# Fitting a nanobody to the repressor MngR

How can one binder cover exposed hydrophobic side chains while satisfying the positive charges beside them? That is the problem posed by this largely helical site on MngR, the mannosyl-D-glycerate transport/metabolism system repressor from Micromonospora. All structures and outcomes here are computed predictions, not measurements, and real binding may differ.

Target: MHRRKPLYEHVVDDITASIRVGTLKPGDKLPSIAQLVEQYGISHTMIKFALRILGERGLIETHQGKGSYVAERPQ

Starting nanobody: EVQLVESGGGVVQPGGSLRLSCAASGFPDNNYILYWYRQAAGIERELIASIDSRGEAIYVDSVKGRFTISRDNSENTMYLQMNSLRAEDTGLYYCAAEYPYSDTVLPGGDAYWGQGTLVTVSS

In silico complex, binder last:
């Protein structure tokens, strides 16, 4: 591999893969931002960036006051 | 009330440059995260860059190396310097903002949005 991915892209790829293989199922709650910061060792801003990308792709949905969840329908 | 106002859009040839501004008002302090999004005709808005109160900038690959985000906390204004513009950069550019503490559980839940500024890169 001759190109290094941005760190937020690692988070996006990991969560995308987990949804694709079924480890994260529709309706499952994602770890909190604080948990993801600890897990990946990167800033809150980077985690928020990654989660916004996942939301744009329709892979997750954010519920005010509840957190982020795997979307019920890909498409 | 919180308001975001974009400016600086226009028509430019491929390879050209534009500088966008996002003026923020109504925040009690500068402890908020700012984002640039863009929307081409017929597709959904896409996040392209962010900058936090400490100046940490993050970019998607399609703009990295060509766009530079910056912010002036004394003026409550964020900027997007766009260089080496391409036809695919054409679209309506929005700024968005969120409070970090309100997003400790809900990333992107309570974003504030501007009206947008149009960038056209004519080929």
């Amino acid at each position: 591999m001759h190109r290094r991915k941005p760190l937020y892209e690692h988070v996006v790829d990991d969560i995308t893969a987990s949804i694709r293989v079924g480890t994260l199922k529709p309706g499952d709650k994602l770890p909190s931002i604080a948990q993801l910061v600890e897990q990946y060792g990167i800033s809150h801003t980077m985690i928020k960036f990654a989660l916004r990308i996942l939301g744009e792709r329709g892979l997750i949905e954010t519920h005010q006051g509840k957190g982020s969840y795997v979307a019920e329908r890909p498409q | 009330e919180v308001q975001l106002v974009e400016s600086g859009g226009g028509v430019v040839q491929p390879g050209g440059s534009l500088r966008l501004s996002c003026a923020a008002s109504g925040f009690p302090d500068n402890n908020y995260i700012l984002y640039w999004y863009r929307q081409a005709a017929g597709i959904e808005r896409e996040l392209i860059a962010s900058i936090d109160s400490r100046g940490e900038a993050i970019y998607v690959d399609s703009v990295k190396g060509r766009f530079t985000i910056s912010r002036d906390n004394s003026e409550n204004t964020m900027y997007l310097q766009m260089n080496s513009l391409r036809a695919e950069d054409t679209g309506l550019y929005y700024c968005a903002a969120e409070y970090p503490y309100s997003d400790t559980v809900l990333p992107g839940g309570d974003a504030y949005w501007g009206q947008g500024t149009l960038v056209t890169v004519s080929s």

Numbering is sequential along each chain, not by an antibody scheme. Initially, binder Leu47, Ser50, Ile58 and Val60 surround target Phe49, while binder Glu98 pairs with target Lys48 and Arg52. Each nanobody mutant is made from, and compared with, the best design so far, called the baseline.

## Asp52His, Ile58Val, Glu98Asp

What happens with histidine in place of Asp52 and valine in place of Ile58 in CDR2, plus aspartate in place of Glu98 in CDR3?

Result: Predicted binding is weaker. The original residues hydrogen-bond to target Thr45, cover Phe49 and form salt bridges with Lys48 and Arg52. The mutant cannot be placed reliably, so which contacts suffer is unknown.

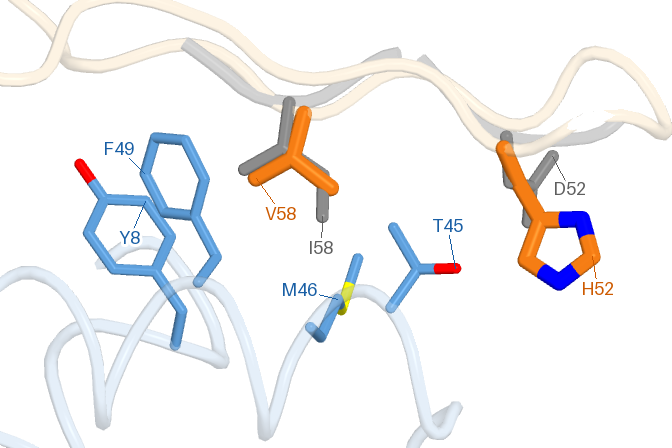
Ile58Val and Asp52His, with old side chains gray, new ones orange, and target Tyr8, Thr45, Met46 and Phe49 blue. Dashes in these pictures mark polar contacts in a single prediction; only those that persist from model to model count as bonds in the text.

## Ile33Thr, Ser50Tyr, Gly108Arg

What follows from threonine in place of Ile33 (CDR1), tyrosine in place of Ser50 (CDR2) and arginine in place of Gly108 (CDR3)?

Result: The modelled interface deteriorates, and its geometry becomes uncertain. Of the original three, only Ser50 makes substantial contact, against target Phe49, where a tyrosine ring may be too bulky.

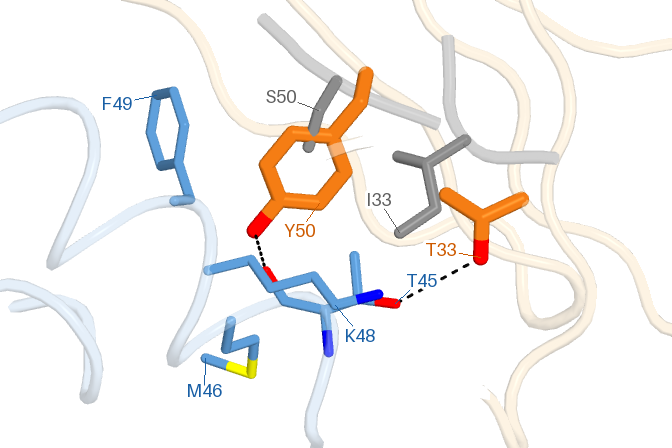
Ser50Tyr and Ile33Thr with target Thr45, Met46, Lys48 and Phe49.

## Leu106Ser, Pro107Leu

How does CDR3 respond to serine in place of Leu106 and leucine in place of Pro107?

Result: The pair is predicted to impair binding. Leu106 rests against target Thr62, His63 and Gln64, while Pro107 has no lasting partner. Without a dependable mutant structure, the cause stays open.

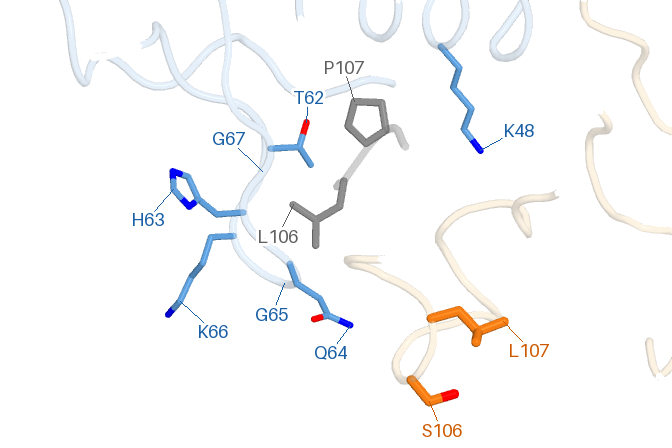
Leu106Ser and Pro107Leu overlaid on the baseline pose, with target Lys48 and Thr62 through Gly67.

## Tyr35Gln, Ile58Leu

What comes of glutamine in place of Tyr35 in CDR1 and leucine in place of Ile58?

Result: Predicted binding weakens, with no trustworthy placement. Tyr35 both lies against target Arg52 and hydrogen-bonds to it. Glutamine offers no aromatic face to that cation, which may matter, though the leucine could also contribute.

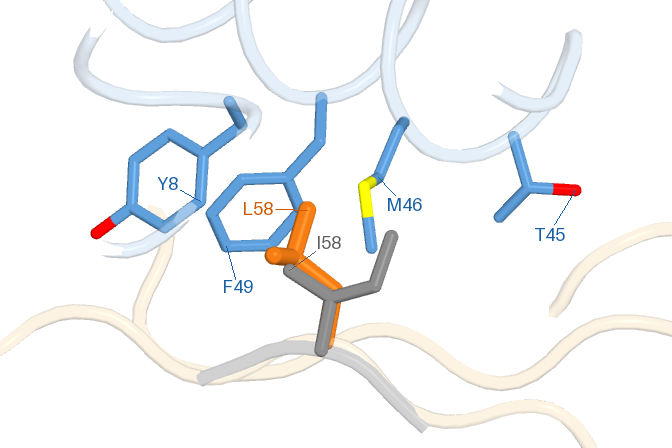
Ile58Leu overlaid on the baseline pose, with target Tyr8, Thr45, Met46 and Phe49.

## Tyr35Ile, Ile58Val, Asp103Glu

What about isoleucine in place of Tyr35, valine in place of Ile58 and, in CDR3, glutamate in place of Asp103?

Result: These replacements are predicted to impair binding. Asp103 only grazes target Ile33, whereas replacing Tyr35 removes both ring and hydroxyl from beside target Arg52. That is a plausible cause, but the mutant's contacts are unresolved.

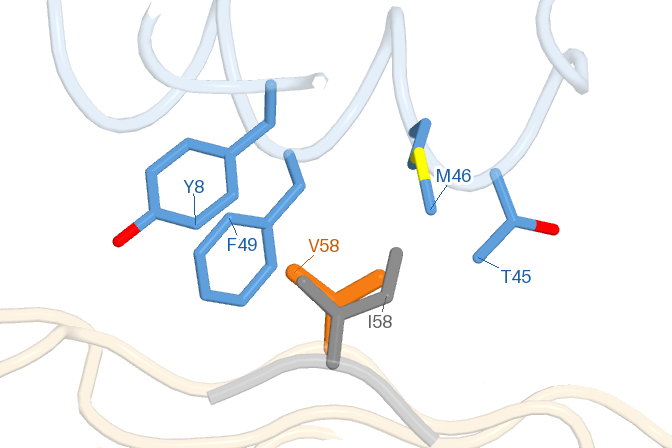
Ile58Val overlaid on the baseline pose, with target Tyr8, Thr45, Met46 and Phe49.

## Ile58Met, Tyr59Val, Leu106Ser

How does the binder fare with methionine in place of Ile58, valine in place of neighbouring Tyr59 and serine in place of Leu106?

Result: The modelled interface deteriorates. Ile58 contacts target Tyr8, Thr45, Met46 and Phe49. Tyr59 bonds to target Tyr8 through its backbone, as valine could in principle, but no clear arrangement emerges to explain the loss.

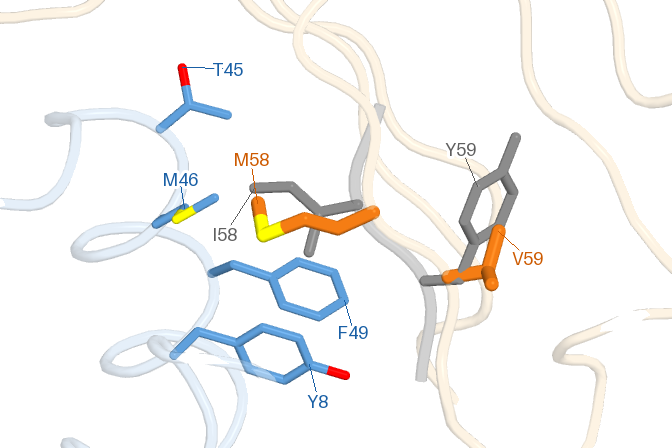
Ile58Met and Tyr59Val with target Tyr8, Thr45, Met46 and Phe49.

## Ile58Tyr, Glu98Trp

What is the effect of tyrosine in place of Ile58 and tryptophan in place of Glu98?

Result: Predicted binding is weaker. The mutant's position is uncertain, but uncharged tryptophan cannot keep the salt bridges to target Lys48 and Arg52, and either ring may crowd the interface.

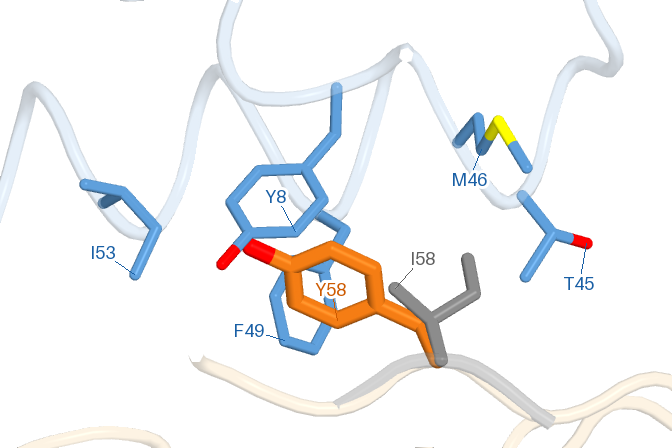
Ile58Tyr overlaid on the baseline pose, with target Tyr8, Thr45, Met46, Phe49 and Ile53.

## Leu106Ser, Ala111Phe

What happens in CDR3 with serine in place of Leu106 and phenylalanine in place of Ala111?

Result: Predicted binding is stronger, and this mutant becomes the baseline. Phe111 lies against target Arg52, which alanine hardly reaches. Ser106 gives up leucine's packing, and binder Leu47 leaves that arginine. Aromatic rings suit arginine's flat, charged end, so Phe111 probably drives the gain, although it is not tested alone.

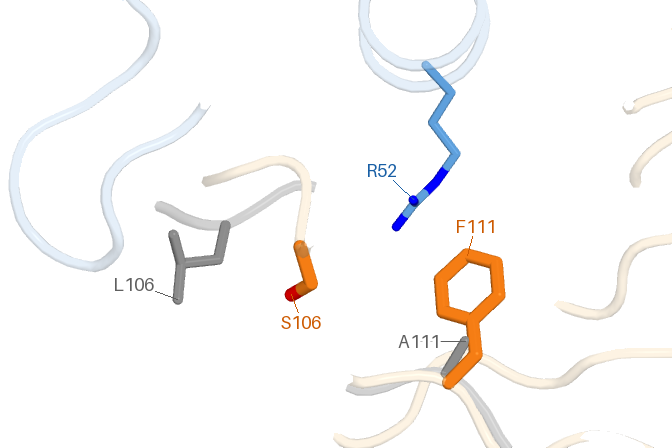
Leu106Ser and Ala111Phe with target Arg52, the old binder overlaid on the new pose.

## Glu56Thr, Ile58Trp

How does CDR2 respond to threonine in place of Glu56 and tryptophan in place of Ile58?

Result: Predicted binding is far weaker, with no credible placement. Binder Glu56 hydrogen-bonds to target Ser43, which threonine may not reach, and tryptophan may overfill the space beside target Phe49.

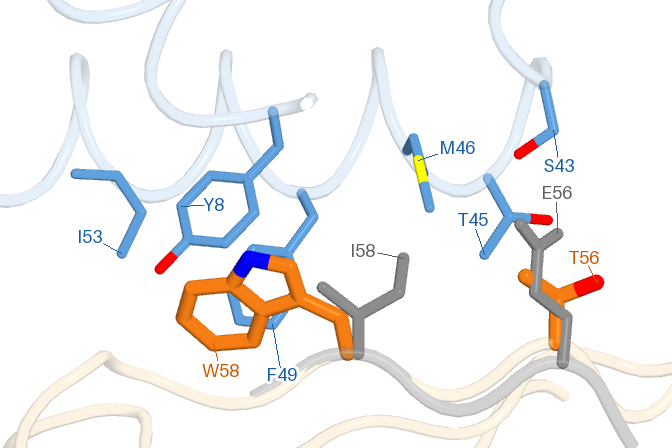
Ile58Trp and Glu56Thr overlaid on the baseline pose, with target Tyr8, Ser43, Met46 and Phe49.

## Glu98Asp, Pro100Glu, Gly109Glu

What follows from aspartate in place of Glu98 and glutamate in place of both Pro100 and Gly109, all in CDR3?

Result: The modelled interface improves, and all three replacements enter the baseline. Asp98 keeps the salt bridges, the Glu100 backbone bonds to target His44, and Glu109 packs against and hydrogen-bonds to target Gln64. Binder Ile33 also settles against target Thr45 and Lys48, and the backbone of binder Tyr99 bonds to that lysine. Better loop seating may therefore matter as much as added charge.

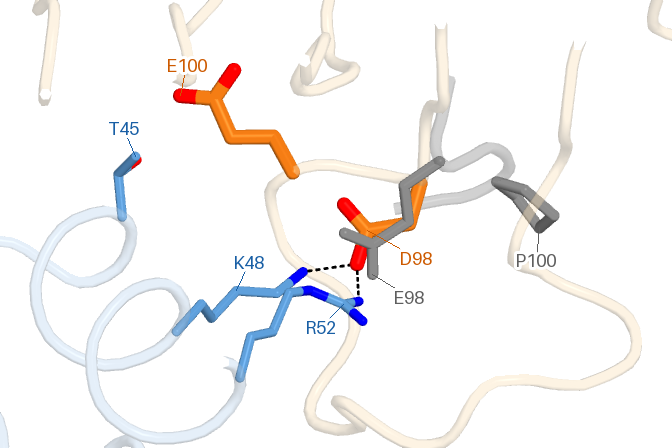
Glu98Asp and Pro100Glu with target Thr45, Lys48 and Arg52.

## Ser50Met, Glu109Tyr

What comes of methionine in place of Ser50 and tyrosine in place of Glu109?

Result: The modelled interface deteriorates sharply. Met50 reaches target Thr45 as well as Phe49, while binder Ile33 loses that threonine, which suggests crowding. Tyr109 still meets target Gln64, but without the hydrogen bond.

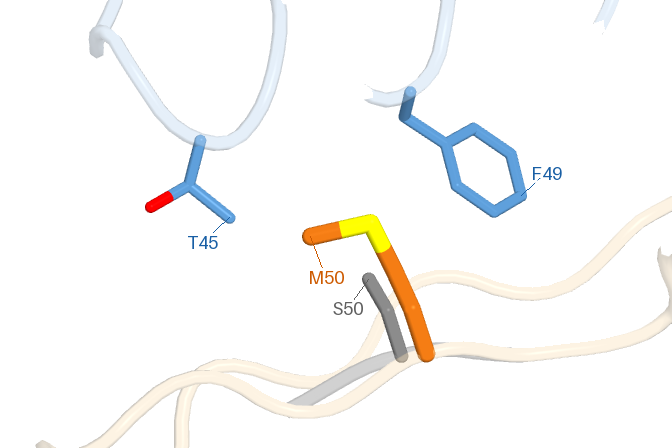
Ser50Met with target Thr45 and Phe49.

## Glu56Val, Val105Gln

What about valine in place of Glu56 and, in CDR3, glutamine in place of Val105?

Result: The pair is predicted to impair binding. Val56 loses the bond to target Ser43. Gln105 abandons valine's packing against target Lys48, Leu51 and Arg52 for Lys66. Binder Tyr35 and Glu100 also lose hydrogen bonds, suggesting a wider disturbance.

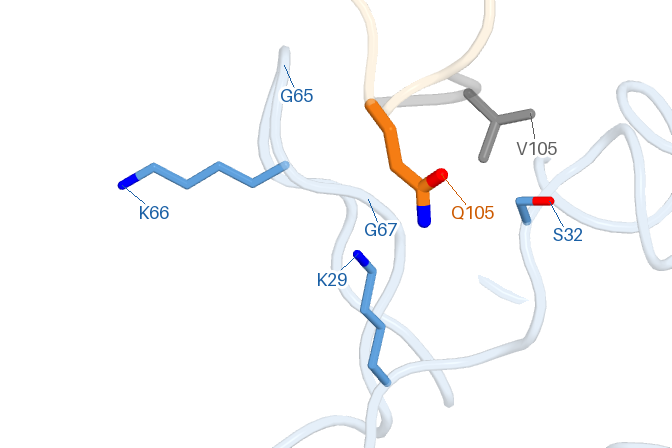
Val105Gln with target Lys29, Ser32 and Gly65 through Gly67, the old binder overlaid on the new pose.

## Tyr99Leu, Glu109Ser

How does CDR3 fare with leucine in place of Tyr99 and serine in place of Glu109?

Result: Predicted binding is about the same, so the baseline stands. Leu99 keeps the backbone bond to target Lys48, and Ser109 still hydrogen-bonds to target Gln64. These may suffice even though binder Glu100 loses its bond to target His44.

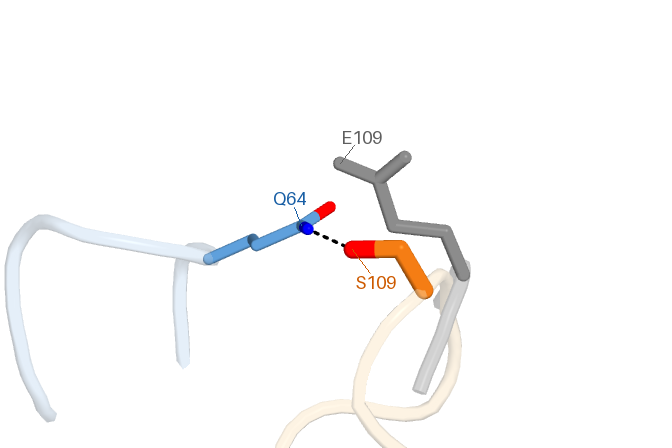
Glu109Ser with target Gln64.

## Asp103Met, Glu109Asp

What is the effect of methionine in place of Asp103 and aspartate in place of Glu109?

Result: Predicted binding weakens. Position 103 only brushes the target before and after, and Asp109 keeps glutamate's packing and hydrogen bond with target Gln64. The contacts do not explain this loss.

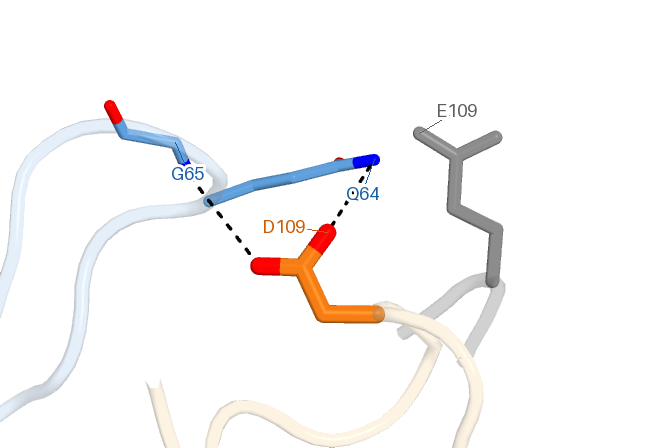
Glu109Asp with target Gln64 and Gly65, the old binder overlaid on the new pose.

## Tyr99Glu, Thr104Gln, Val105Trp

What happens in CDR3 with glutamate in place of Tyr99, glutamine in place of Thr104 and tryptophan in place of Val105?

Result: Predicted binding holds roughly level, and nothing is carried forward. Glu99 keeps its backbone bond, Gln104 gains a hydrogen bond to target Arg52, and Trp105 shifts to target Ser32, Ile33 and Gly65 through Ser68. Losing valine's packing and the bond from binder Tyr35 may cancel these gains.

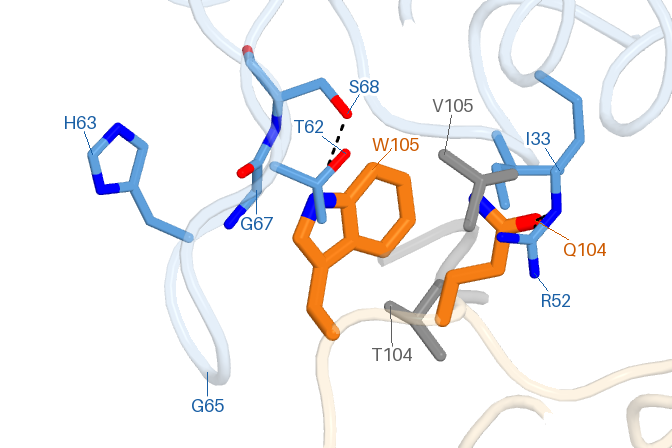
Val105Trp and Thr104Gln with target Ile33, Arg52, Gly65, Gly67 and Ser68, the old binder overlaid on the new pose.

## Tyr35Arg, Ser102Arg

What follows from arginine in place of both Tyr35 (CDR1) and Ser102 (CDR3)?

Result: The pair is predicted to impair binding severely. Tyr35 engages target Arg52 and Ser102 lies near target Lys48, so repulsion between like charges is plausible, though the mutant's structure is too uncertain to show it.

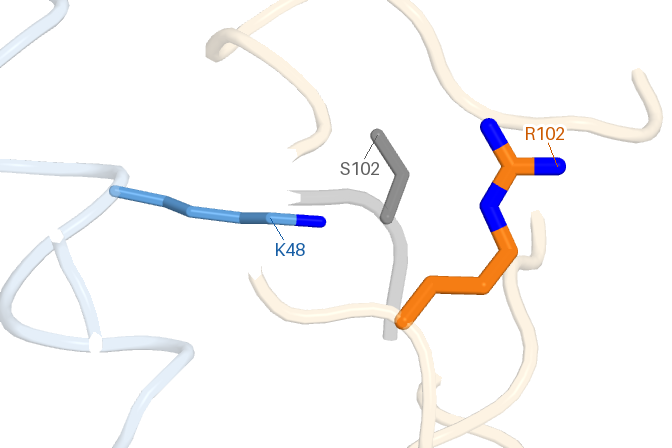
Ser102Arg with target Lys48.

## Ile58Asn, Phe111Leu

What comes of asparagine in place of Ile58 and leucine in place of Phe111?

Result: Predicted binding is essentially unchanged, and the baseline stays. Asn58 keeps target Tyr8 and Phe49 but loses Thr45 and Met46, while Leu111 still covers target Arg52. Apparently position 58 need not be hydrophobic, nor 111 aromatic.

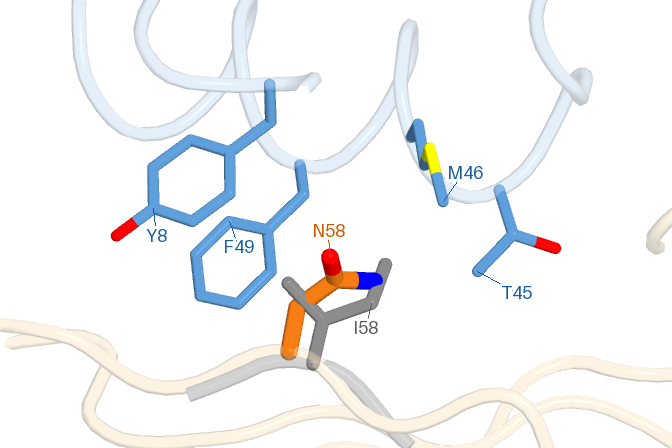
Ile58Asn with target Tyr8, Thr45, Met46 and Phe49.

## Thr104Asn, Val105Thr, Glu109Leu

What about asparagine in place of Thr104, threonine in place of Val105 and leucine in place of Glu109?

Result: The modelled interface is comparable, and the baseline is kept. Position 104 stays peripheral, Thr105 loses valine's packing and Leu109 loses the bond to target Gln64. The contacts do not reveal why this costs so little.

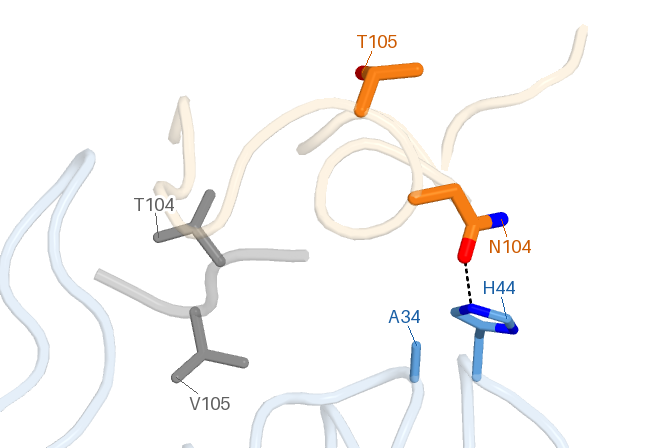
Thr104Asn and Val105Thr with target Ala34 and His44, the old binder overlaid on the new pose.

## Tyr59Leu, Pro107Phe

How does the binder fare with leucine in place of Tyr59 (CDR2) and phenylalanine in place of Pro107 (CDR3)?

Result: Predicted binding is far stronger, and both replacements are kept. Yet Leu59 loses the backbone bond to target Tyr8, and Phe107 only skims target Arg52. Direct contacts do not explain the gain; a change in loop shape is one possibility.

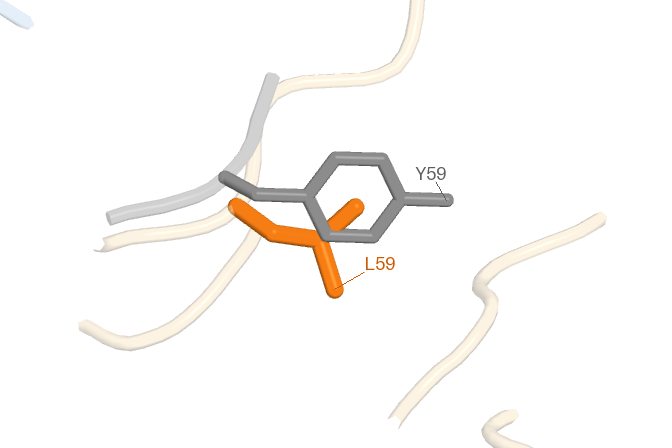
Tyr59Leu, with no target residue close enough to draw.

## What this target wants

The best design overall: EVQLVESGGGVVQPGGSLRLSCAASGFPDNNYILYWYRQAAGIERELIASIDSRGEAILVDSVKGRFTISRDNSENTMYLQMNSLRAEDTGLYYCAADYEYSDTVSFGEDFYWGQGTLVTVSS

It carries Leu59, Asp98, Glu100, Ser106, Phe107, Glu109 and Phe111. Its interface is confidently modelled, and predicted binding is far stronger than at the start.

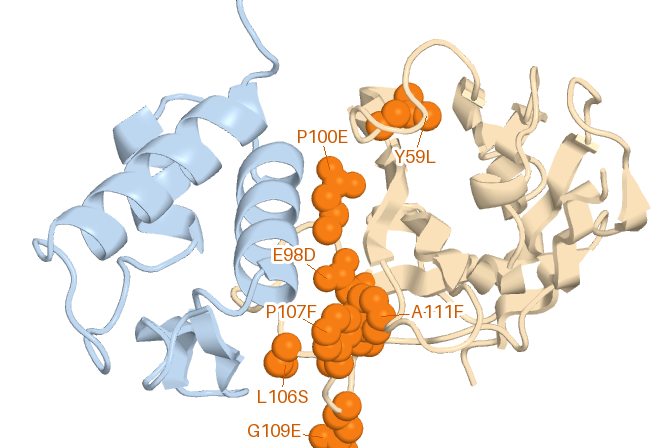
The final complex, with the target pale blue, the binder pale orange and side chains that differ from the start as orange spheres.

The predictions favor a binder that surrounds target Lys48 and Arg52 with both charge and packing. That means an acid at binder position 98, tyrosine at 35 and a sizeable hydrophobic side chain at 111, supported by binder Ile33 and Val105. Around target Phe49 they favor modest sizes: binder Leu47 and Val60 in the framework, a small residue at 50, and isoleucine or asparagine at 58. Binder Asp52 and Glu56 add hydrogen bonds to target Thr45 and Ser43. Binder positions 99, 104 and 109 accept several kinds of side chain.

The predictions disfavor bulk at binder positions 50 and 58, loss of Tyr35 or the acid at 98, and arginines facing the target's positive charges. Because every mutant combines replacements, each of these preferences remains an inference.